Q: The target is a tetratricopeptide repeat protein from Bacteroidales, possibly a single domain of it.

Target sequence: MKNIQQIKDLVSSGSADEVIRATDEWILAGSRDADMAMALYLRGNAFRQKQQWGSAMNCYLQAIEIDPDGPATEAYRNAQDILAYYHKDYYNP

Starting minibinder: SSEFEKQLEELLKRYEEEVEKLKERIKGKKVSADEIGMLAFIAAQKVAKEMGISNKDIPLLTELFNKADEVAEELIEEHEAAQAAQ

Structure prediction before any mutation:
Amino acid sequence: MKNIQQIKDLVSSGSADEVIRATDEWILAGSRDADMAMALYLRGNAFRQKQQWGSAMNCYLQAIEIDPDGPATEAYRNAQDILAYYHKDYYNP
Amino acid sequence: SSEFEKQLEELLKRYEEEVEKLKERIKGKKVSADEIGMLAFIAAQKVAKEMGISNKDIPLLTELFNKADEVAEELIEEHEAAQAAQ
Repeated sequence: MKNIQQIKDLVSSGSADEVIRATDEWILAGSRDADMAMALYLRGNAFRQKQQWGSAMNCYLQAIEIDPDGPATEAYRNAQDILAYYHKDYYNP
Repeated sequence: SSEFEKQLEELLKRYEEEVEKLKERIKGKKVSADEIGMLAFIAAQKVAKEMGISNKDIPLLTELFNKADEVAEELIEEHEAAQAAQ
């Protein structure tokens, strides 16, 4: 199982799929500490890169549940702002 | 539980209704895969808001957002197939 620093390094040099696979092992471990919250945040970012909005936002929500002061809170809010911009043009014919 | 399953069934039914509206709005238009993915998820957020489902309802949101990814993949495939058939 890669540690959090190894996953962060992988984000810089690897693909979204590699980050998702590395964080799969963290999820199976089932911890609820700050490292798990970081792993879920990084996994959410990887799903964002793959255009899988549902998976990304679920990862952020899980990270927020563990660590509401971590980076996933801002990531979730920023994603909502982007989506709100698209909402007004498509759902108000 | 039975109550959870009933809530989820109604949520997904309402979501599928919203997805049908989305399909009609993108029909015949040039829409990217990125945009379709965003719109499928925006539809999910709209339905959750209409039904009073908050960010605290993690099990329901998890299922709804997973469904949104499935719908996005389907819509992208259908849209690209329709464009290729021209």

A: All structures here are computed, and whether a mutation strengthens, weakens or maintains binding is a prediction, not a measurement.

Q: What happens when the binder takes alanine 43 to serine, phenylalanine 65 to tyrosine and aspartate 69 to asparagine?

A: Predicted binding is much weaker than for the starting design. In helix 3, Asp69 hydrogen bonds to the target's Ser55 and the backbone of Gly54 and Ser55, bonds that Asn69 loses. Tyr65 gains a hydrogen bond to target Tyr76 but leaves Gly54, while position 43 only grazes the target either way. Either helix 3 mutation could be responsible.

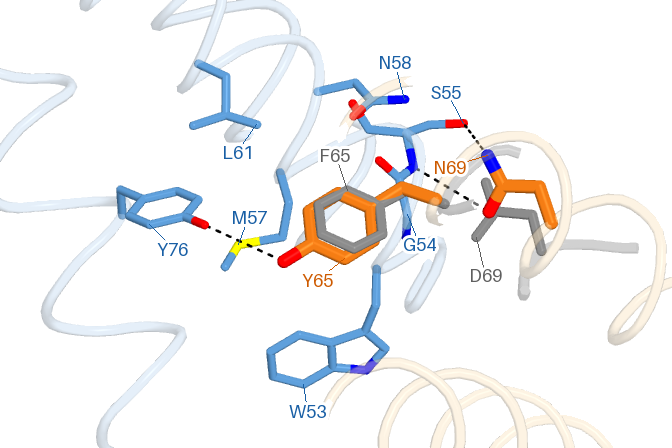
Phenylalanine 65 to tyrosine and aspartate 69 to asparagine near target Gly54, Ser55 and Tyr76, with old side chains gray, new ones orange and target residues blue. The close-ups each come from a single predicted structure, whose polar contacts are dashed; the discussion ignores those that don't recur across predictions.

Q: What about leucine 39 to methionine?

A: Predicted binding is essentially unchanged, so the starting design stays. Both side chains rest against target Tyr90 from helix 2, suggesting that either hydrophobic residue suits this ring.

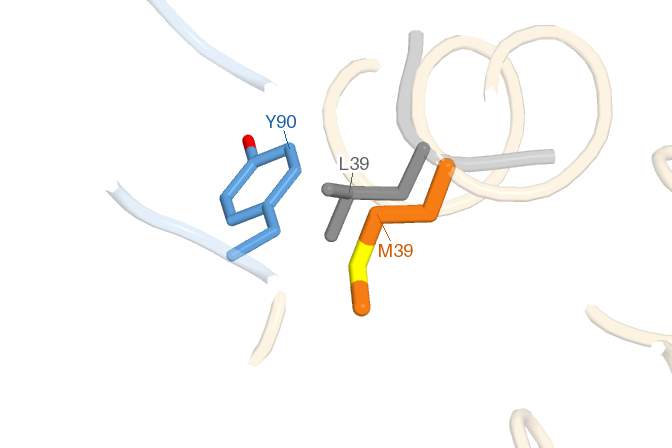
Leucine 39 to methionine beside target Tyr90.

Q: And valine 31 to tryptophan, alanine 33 to leucine and aspartate 69 to histidine?

A: This variant is a far poorer predicted binder. Neither Trp31, in a loop, nor Leu33, in helix 2, makes lasting contact with the target. His69 merely brushes target Ser55, giving up the aspartate's hydrogen bonds, and binder Phe41 loses target Met57 and Leu83. Position 69 is the likeliest cause, though it is not changed alone.

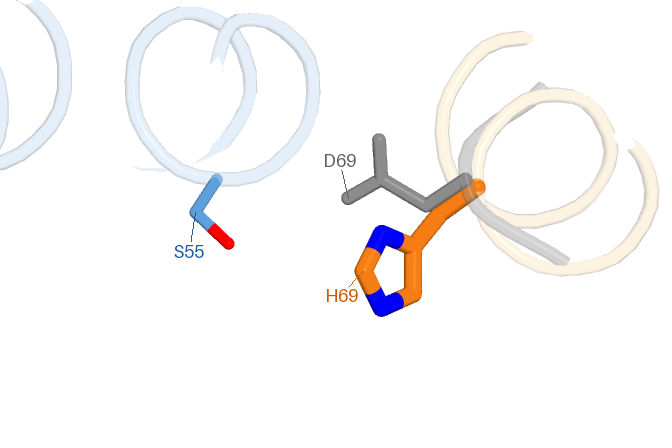
Aspartate 69 to histidine by target Ser55, with the old binder overlaid on the new pose.

Q: How does arginine 25 to glutamine fare?

A: It scores level with the starting design and is not kept. Gln25, in helix 1, preserves the arginine's hydrogen bond to the backbone of target Tyr90 but no longer lies against Tyr91. A positive charge seems unnecessary here.

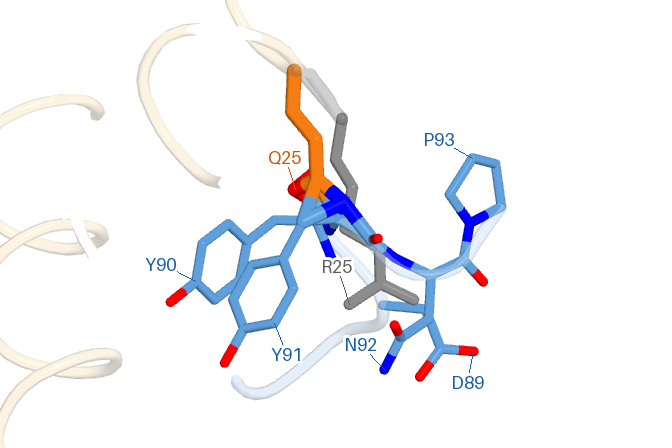
Arginine 25 to glutamine near target Tyr90 and Tyr91.

Q: What does threonine 62 to glutamate do?

A: Predicted affinity decreases. Like the threonine, Glu62 in helix 3 touches target Asn58 and hydrogen bonds to it through the backbone, and it adds a bond to target Gln62. The two chains' Leu61 residues separate. These contacts do not clearly explain the drop, but an extra hydrogen bond evidently guarantees nothing.

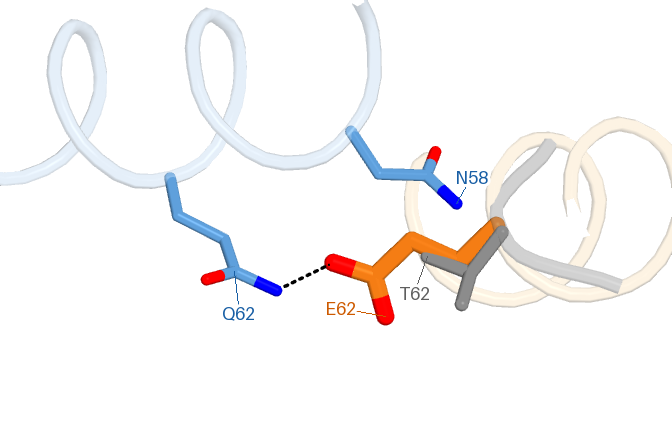
Threonine 62 to glutamate with target Asn58 and Gln62.

Q: What comes of isoleucine 42 to threonine, asparagine 55 to tyrosine and isoleucine 58 to methionine?

A: Predicted binding is greatly reduced. Ile42 in helix 2 sits among the target's Leu83, Tyr86, His87 and Tyr91, whereas the smaller, polar threonine reaches only His87 and Tyr91. In the loop, Tyr55 loses the hydrogen bond to target Tyr76 but adds contact with Leu61, and Met58 extends to target Glu65. Poorer hydrophobic packing at 42 is a plausible cause, without being isolated.

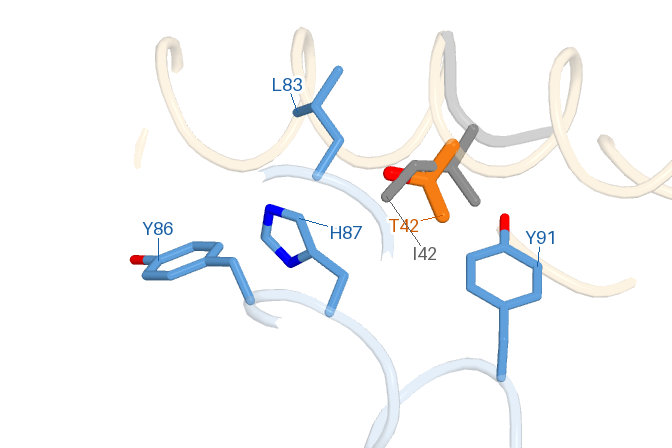
Isoleucine 42 to threonine among target Leu83, Tyr86, His87 and Tyr91.

Q: And aspartate 34 to phenylalanine?

A: The variant scores below the starting design. Either residue lies against target Gln51 from helix 2, so the ring finds no new partner, and the two Leu61 residues again part. A large hydrophobic group may be ill suited to this polar neighbour.

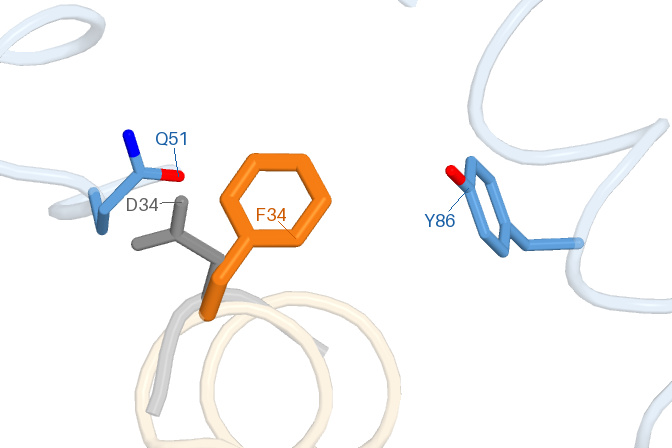
Aspartate 34 to phenylalanine near target Gln51 and Tyr86.

Q: What is the effect of isoleucine 58 to leucine?

A: Predicted binding is stronger, making this the best design so far. Leu58 in helix 3 meets target Leu61, as the isoleucine does. Binder Gln45 gains a hydrogen bond to target Gln80, while Ile42 loses target Tyr91, and the binder's Leu61 and Phe65 lose target Leu61. The contacts offer no clear explanation, though leucine's greater preference for helices may help.

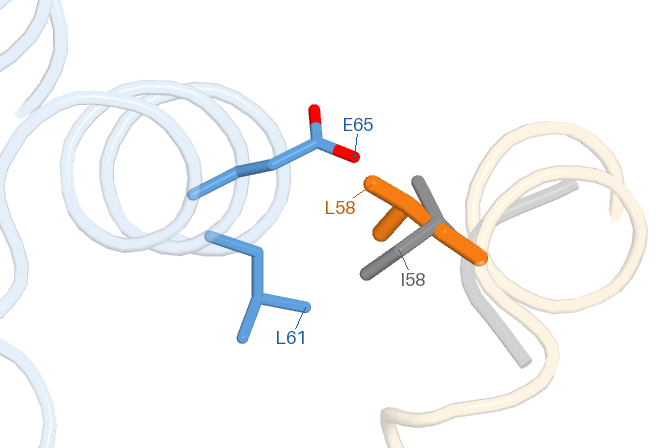
Isoleucine 58 to leucine with target Leu61 and Glu65.

Q: On that design, what about arginine 25 to lysine, glycine 37 to alanine and phenylalanine 41 to methionine?

A: Predicted affinity increases, and all three mutations are carried forward with Leu58. Lys25 keeps the contact with target Tyr91, and Ala37, like the glycine, only skims Gln51 and Trp53. Met41 retains target Trp53, Met57 and Leu83 but not Gly54. Binder Ile42 and Phe65 regain target Tyr91 and Leu61 respectively, while Gln45's hydrogen bond disappears. Alanine may steady helix 2 and flexible methionine may fit more easily, but the credit cannot be divided.

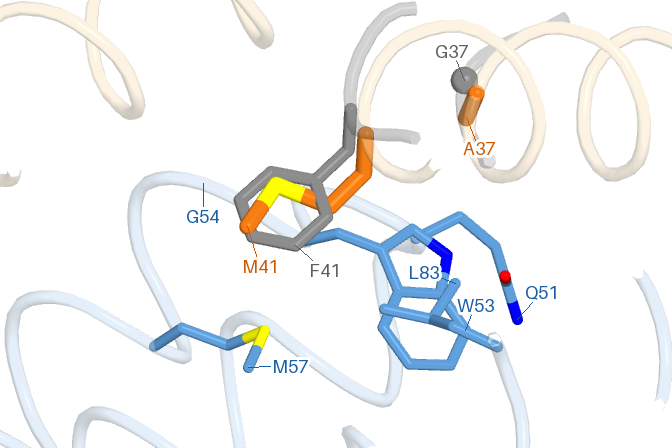
Phenylalanine 41 to methionine and glycine 37 to alanine near target Gln51, Trp53, Met57 and Leu83.

Q: How does asparagine 55 to methionine compare?

A: Predicted binding is about equal to that of the best design so far, which stays. This loop residue still touches target Leu61 and now also reaches Ile64, but the extra hydrophobic contact brings no evident benefit.

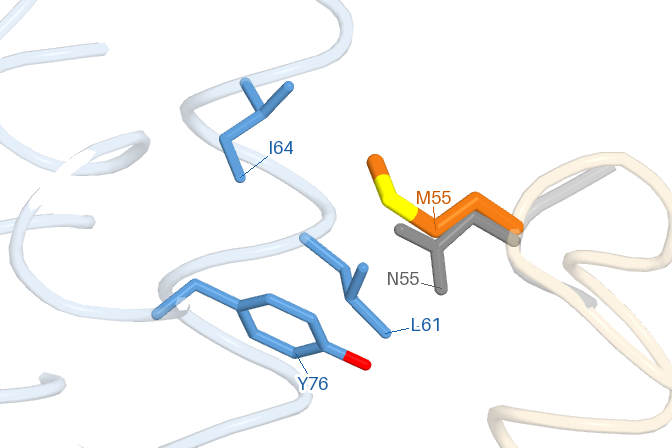
Asparagine 55 to methionine near target Leu61, Ile64 and Tyr76.

Q: What happens with leucine 39 to proline, isoleucine 42 to alanine and alanine 43 to histidine?

A: The result is a poorer predicted binder. Ala42 retains only target His87, losing Leu83, Tyr86 and Tyr91. Pro39 also loses Tyr91, and proline tends to disrupt helices. His43 gains a hydrogen bond and packing with Tyr91, apparently too little to make up for the other changes in helix 2.

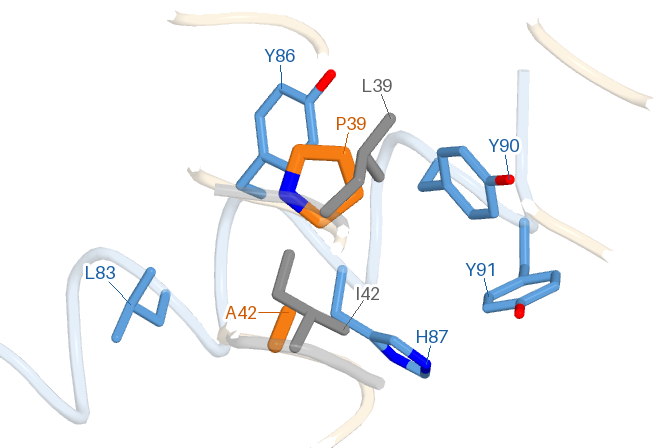
Isoleucine 42 to alanine and leucine 39 to proline facing target Leu83, Tyr86, His87, Tyr90 and Tyr91.

Q: And aspartate 34 to asparagine, leucine 61 to phenylalanine and phenylalanine 65 to methionine?

A: Predicted binding is weaker than for the best design so far. Asn34 still meets target Gln51. Met65 keeps target Gly54, Met57 and Asn58 but loses Leu61, which the binder's new Phe61 now contacts. Binder Met41 also loses target Met57. A ring at 61 may not fully replace the one at 65.

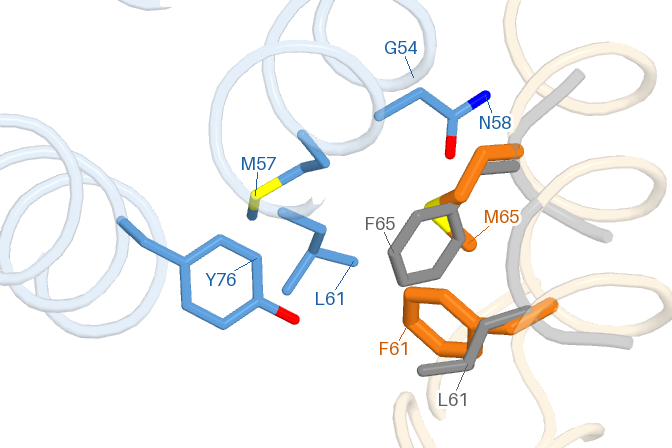
Phenylalanine 65 to methionine and leucine 61 to phenylalanine near target Gly54, Met57, Asn58 and Leu61.

Q: What about methionine 41 to tyrosine, asparagine 55 to leucine and aspartate 69 to leucine?

A: Predicted affinity decreases sharply. Leu69 touches target Gly54, but its side chain cannot form the aspartate's hydrogen bonds. Tyr41 keeps target Trp53 and gains Gly54 while losing Met57 and Leu83, and Leu55 shifts from target Leu61 to Ile64 and Tyr76. The lost polar bonds and lost hydrophobic packing could both contribute.

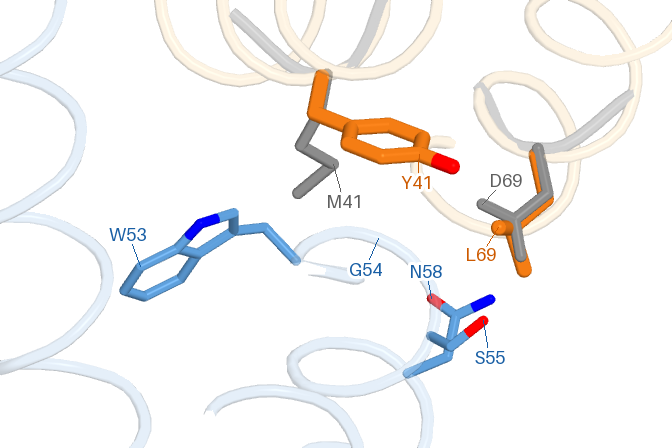
Aspartate 69 to leucine and methionine 41 to tyrosine near target Trp53, Gly54 and Ser55, with the old binder overlaid on the new pose.

Q: How do lysine 25 to tyrosine, leucine 39 to methionine and asparagine 55 to glutamine fare?

A: Together they leave predicted binding about the same, and none is kept. Tyr25 adds packing and a hydrogen bond at target Tyr90, and Gln55 adds contact with Tyr76. Met39 holds target Tyr90 and Tyr91, but both it and binder Glu35 lose packing with Tyr86. The neutral result fits the earlier tolerance at these positions.

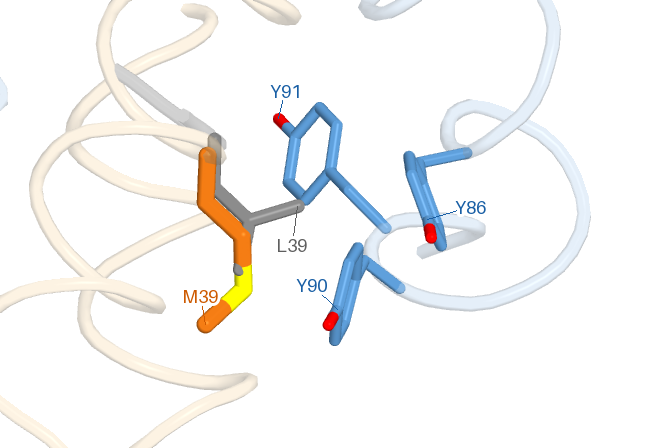
Leucine 39 to methionine with target Tyr86, Tyr90 and Tyr91.

Q: What does phenylalanine 65 to methionine do by itself?

A: It scores far below the best design so far. The phenylalanine spans target Gly54, Met57, Asn58 and Leu61, while methionine misses Leu61, and binder Asp69 loses target Gln52. The broad, rigid ring probably covers this surface better than a flexible chain. The milder decline in the earlier variant with Met65 hints that Phe61 or Asn34 partly compensates.

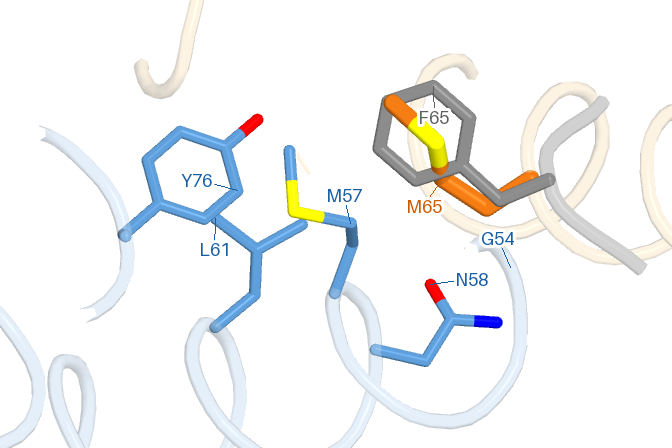
Phenylalanine 65 to methionine against target Gly54, Met57, Asn58 and Leu61.

Q: And asparagine 66 to alanine?

A: Predicted affinity holds steady, and the asparagine stays. Ala66 in helix 3 gives up the hydrogen bond to target Asn58, and binder Ile42 slips off Tyr91. That bond seems dispensable, perhaps because water can satisfy the same polar groups.

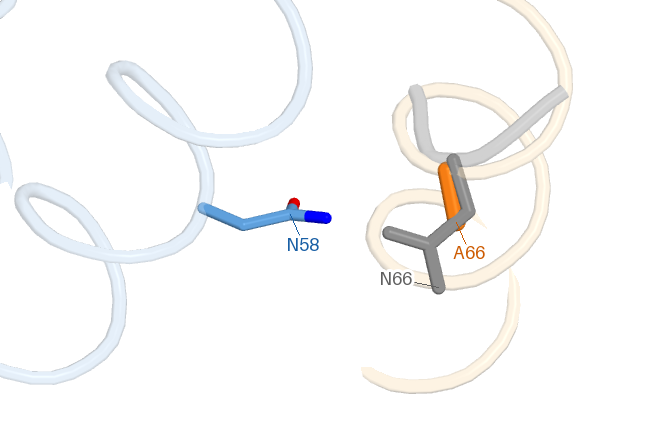
Asparagine 66 to alanine beside target Asn58.

Q: What comes of glutamate 35 to arginine, isoleucine 42 to valine and asparagine 66 to serine?

A: Predicted binding is roughly unchanged, so these are not adopted. In helix 2, Arg35 trades the glutamate's hydrogen bond to target Tyr86 for a salt bridge with Asp89. Val42 keeps target Leu83 and His87, exchanging Tyr86 and Tyr91 for Tyr90, and Ser66 still bonds to Asn58. Valine may preserve enough hydrophobic bulk, although the salt bridge could mask a cost.

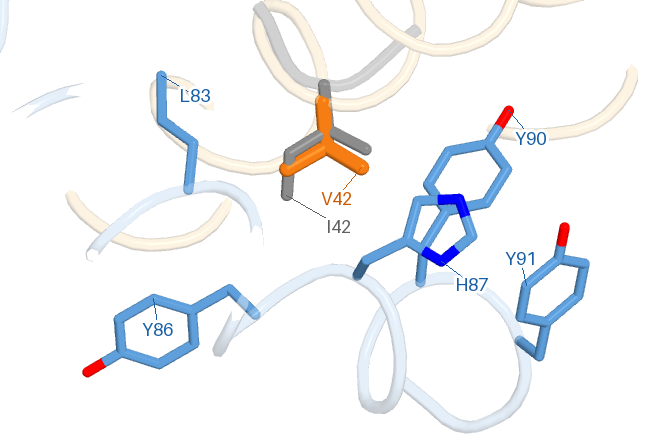
Isoleucine 42 to valine among target Leu83, Tyr86, His87, Tyr90 and Tyr91.

Q: What about aspartate 34 to glutamate, alanine 37 to glycine and methionine 41 to alanine?

A: Predicted binding is much reduced. Glu34 still touches target Gln51, and Gly37 remains marginal to the interface. Ala41 keeps target Trp53 and Leu83 but cannot reach Met57, while the binder's Phe65 and Asp69 lose target Asn58 and Gln52 respectively. A gap at 41 and a more flexible helix are both plausible causes.

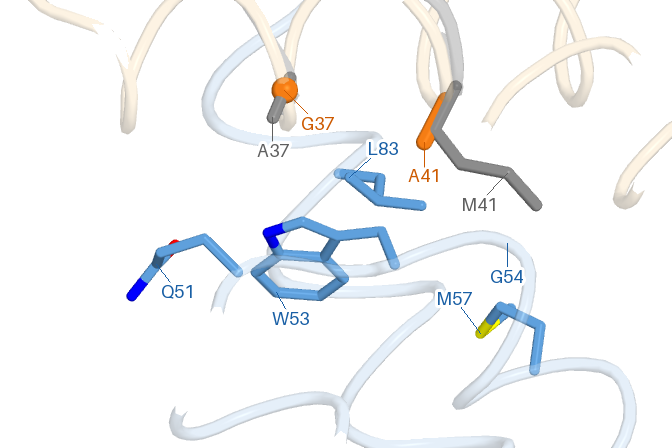
Methionine 41 to alanine and alanine 37 to glycine near target Gln51, Trp53, Met57 and Leu83.

Q: Which design is best overall?

A: The one combining isoleucine 58 to leucine, arginine 25 to lysine, glycine 37 to alanine and phenylalanine 41 to methionine. Its predicted binding is far stronger than the starting design's, and its interface is modelled with confidence.

Final sequence: SSEFEKQLEELLKRYEEEVEKLKEKIKGKKVSADEIAMLAMIAAQKVAKEMGISNKDLPLLTELFNKADEVAEELIEEHEAAQAAQ

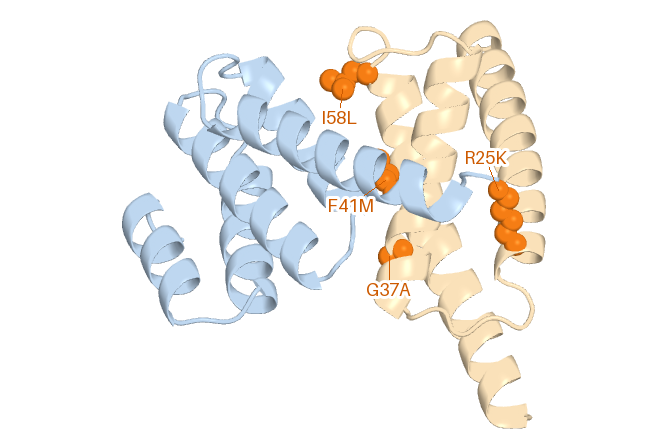
The final complex, with the target pale blue, the binder pale orange and side chains that differ from the start as orange spheres.

Q: What does this target want from a binder?

A: The predictions favor hydrophobic packing from helices 2 and 3, with a polar anchor alongside. In helix 2, Met38, Leu39, Met41 and Ile42 cover the target's Trp53, Met57, Leu83, Tyr86, His87, Tyr90 and Tyr91. Medium to large nonpolar side chains appear to suit this surface, although Met38 is never varied.

In helix 3, the predictions favor phenylalanine at 65, leucine over isoleucine at 58 and threonine over glutamate at 62. They also point to aspartate at 69, bonding to target Gly54 and Ser55: every variant replacing it is a far poorer predicted binder, though each carries other mutations. Binder positions 25, 55 and 66 look tolerant.

The predictions argue against methionine at 65 and phenylalanine at 34. Less certainly, from combined mutations, they discourage alanine or tyrosine at 41, alanine or threonine at 42, and glycine at 37 or proline at 39 within helix 2.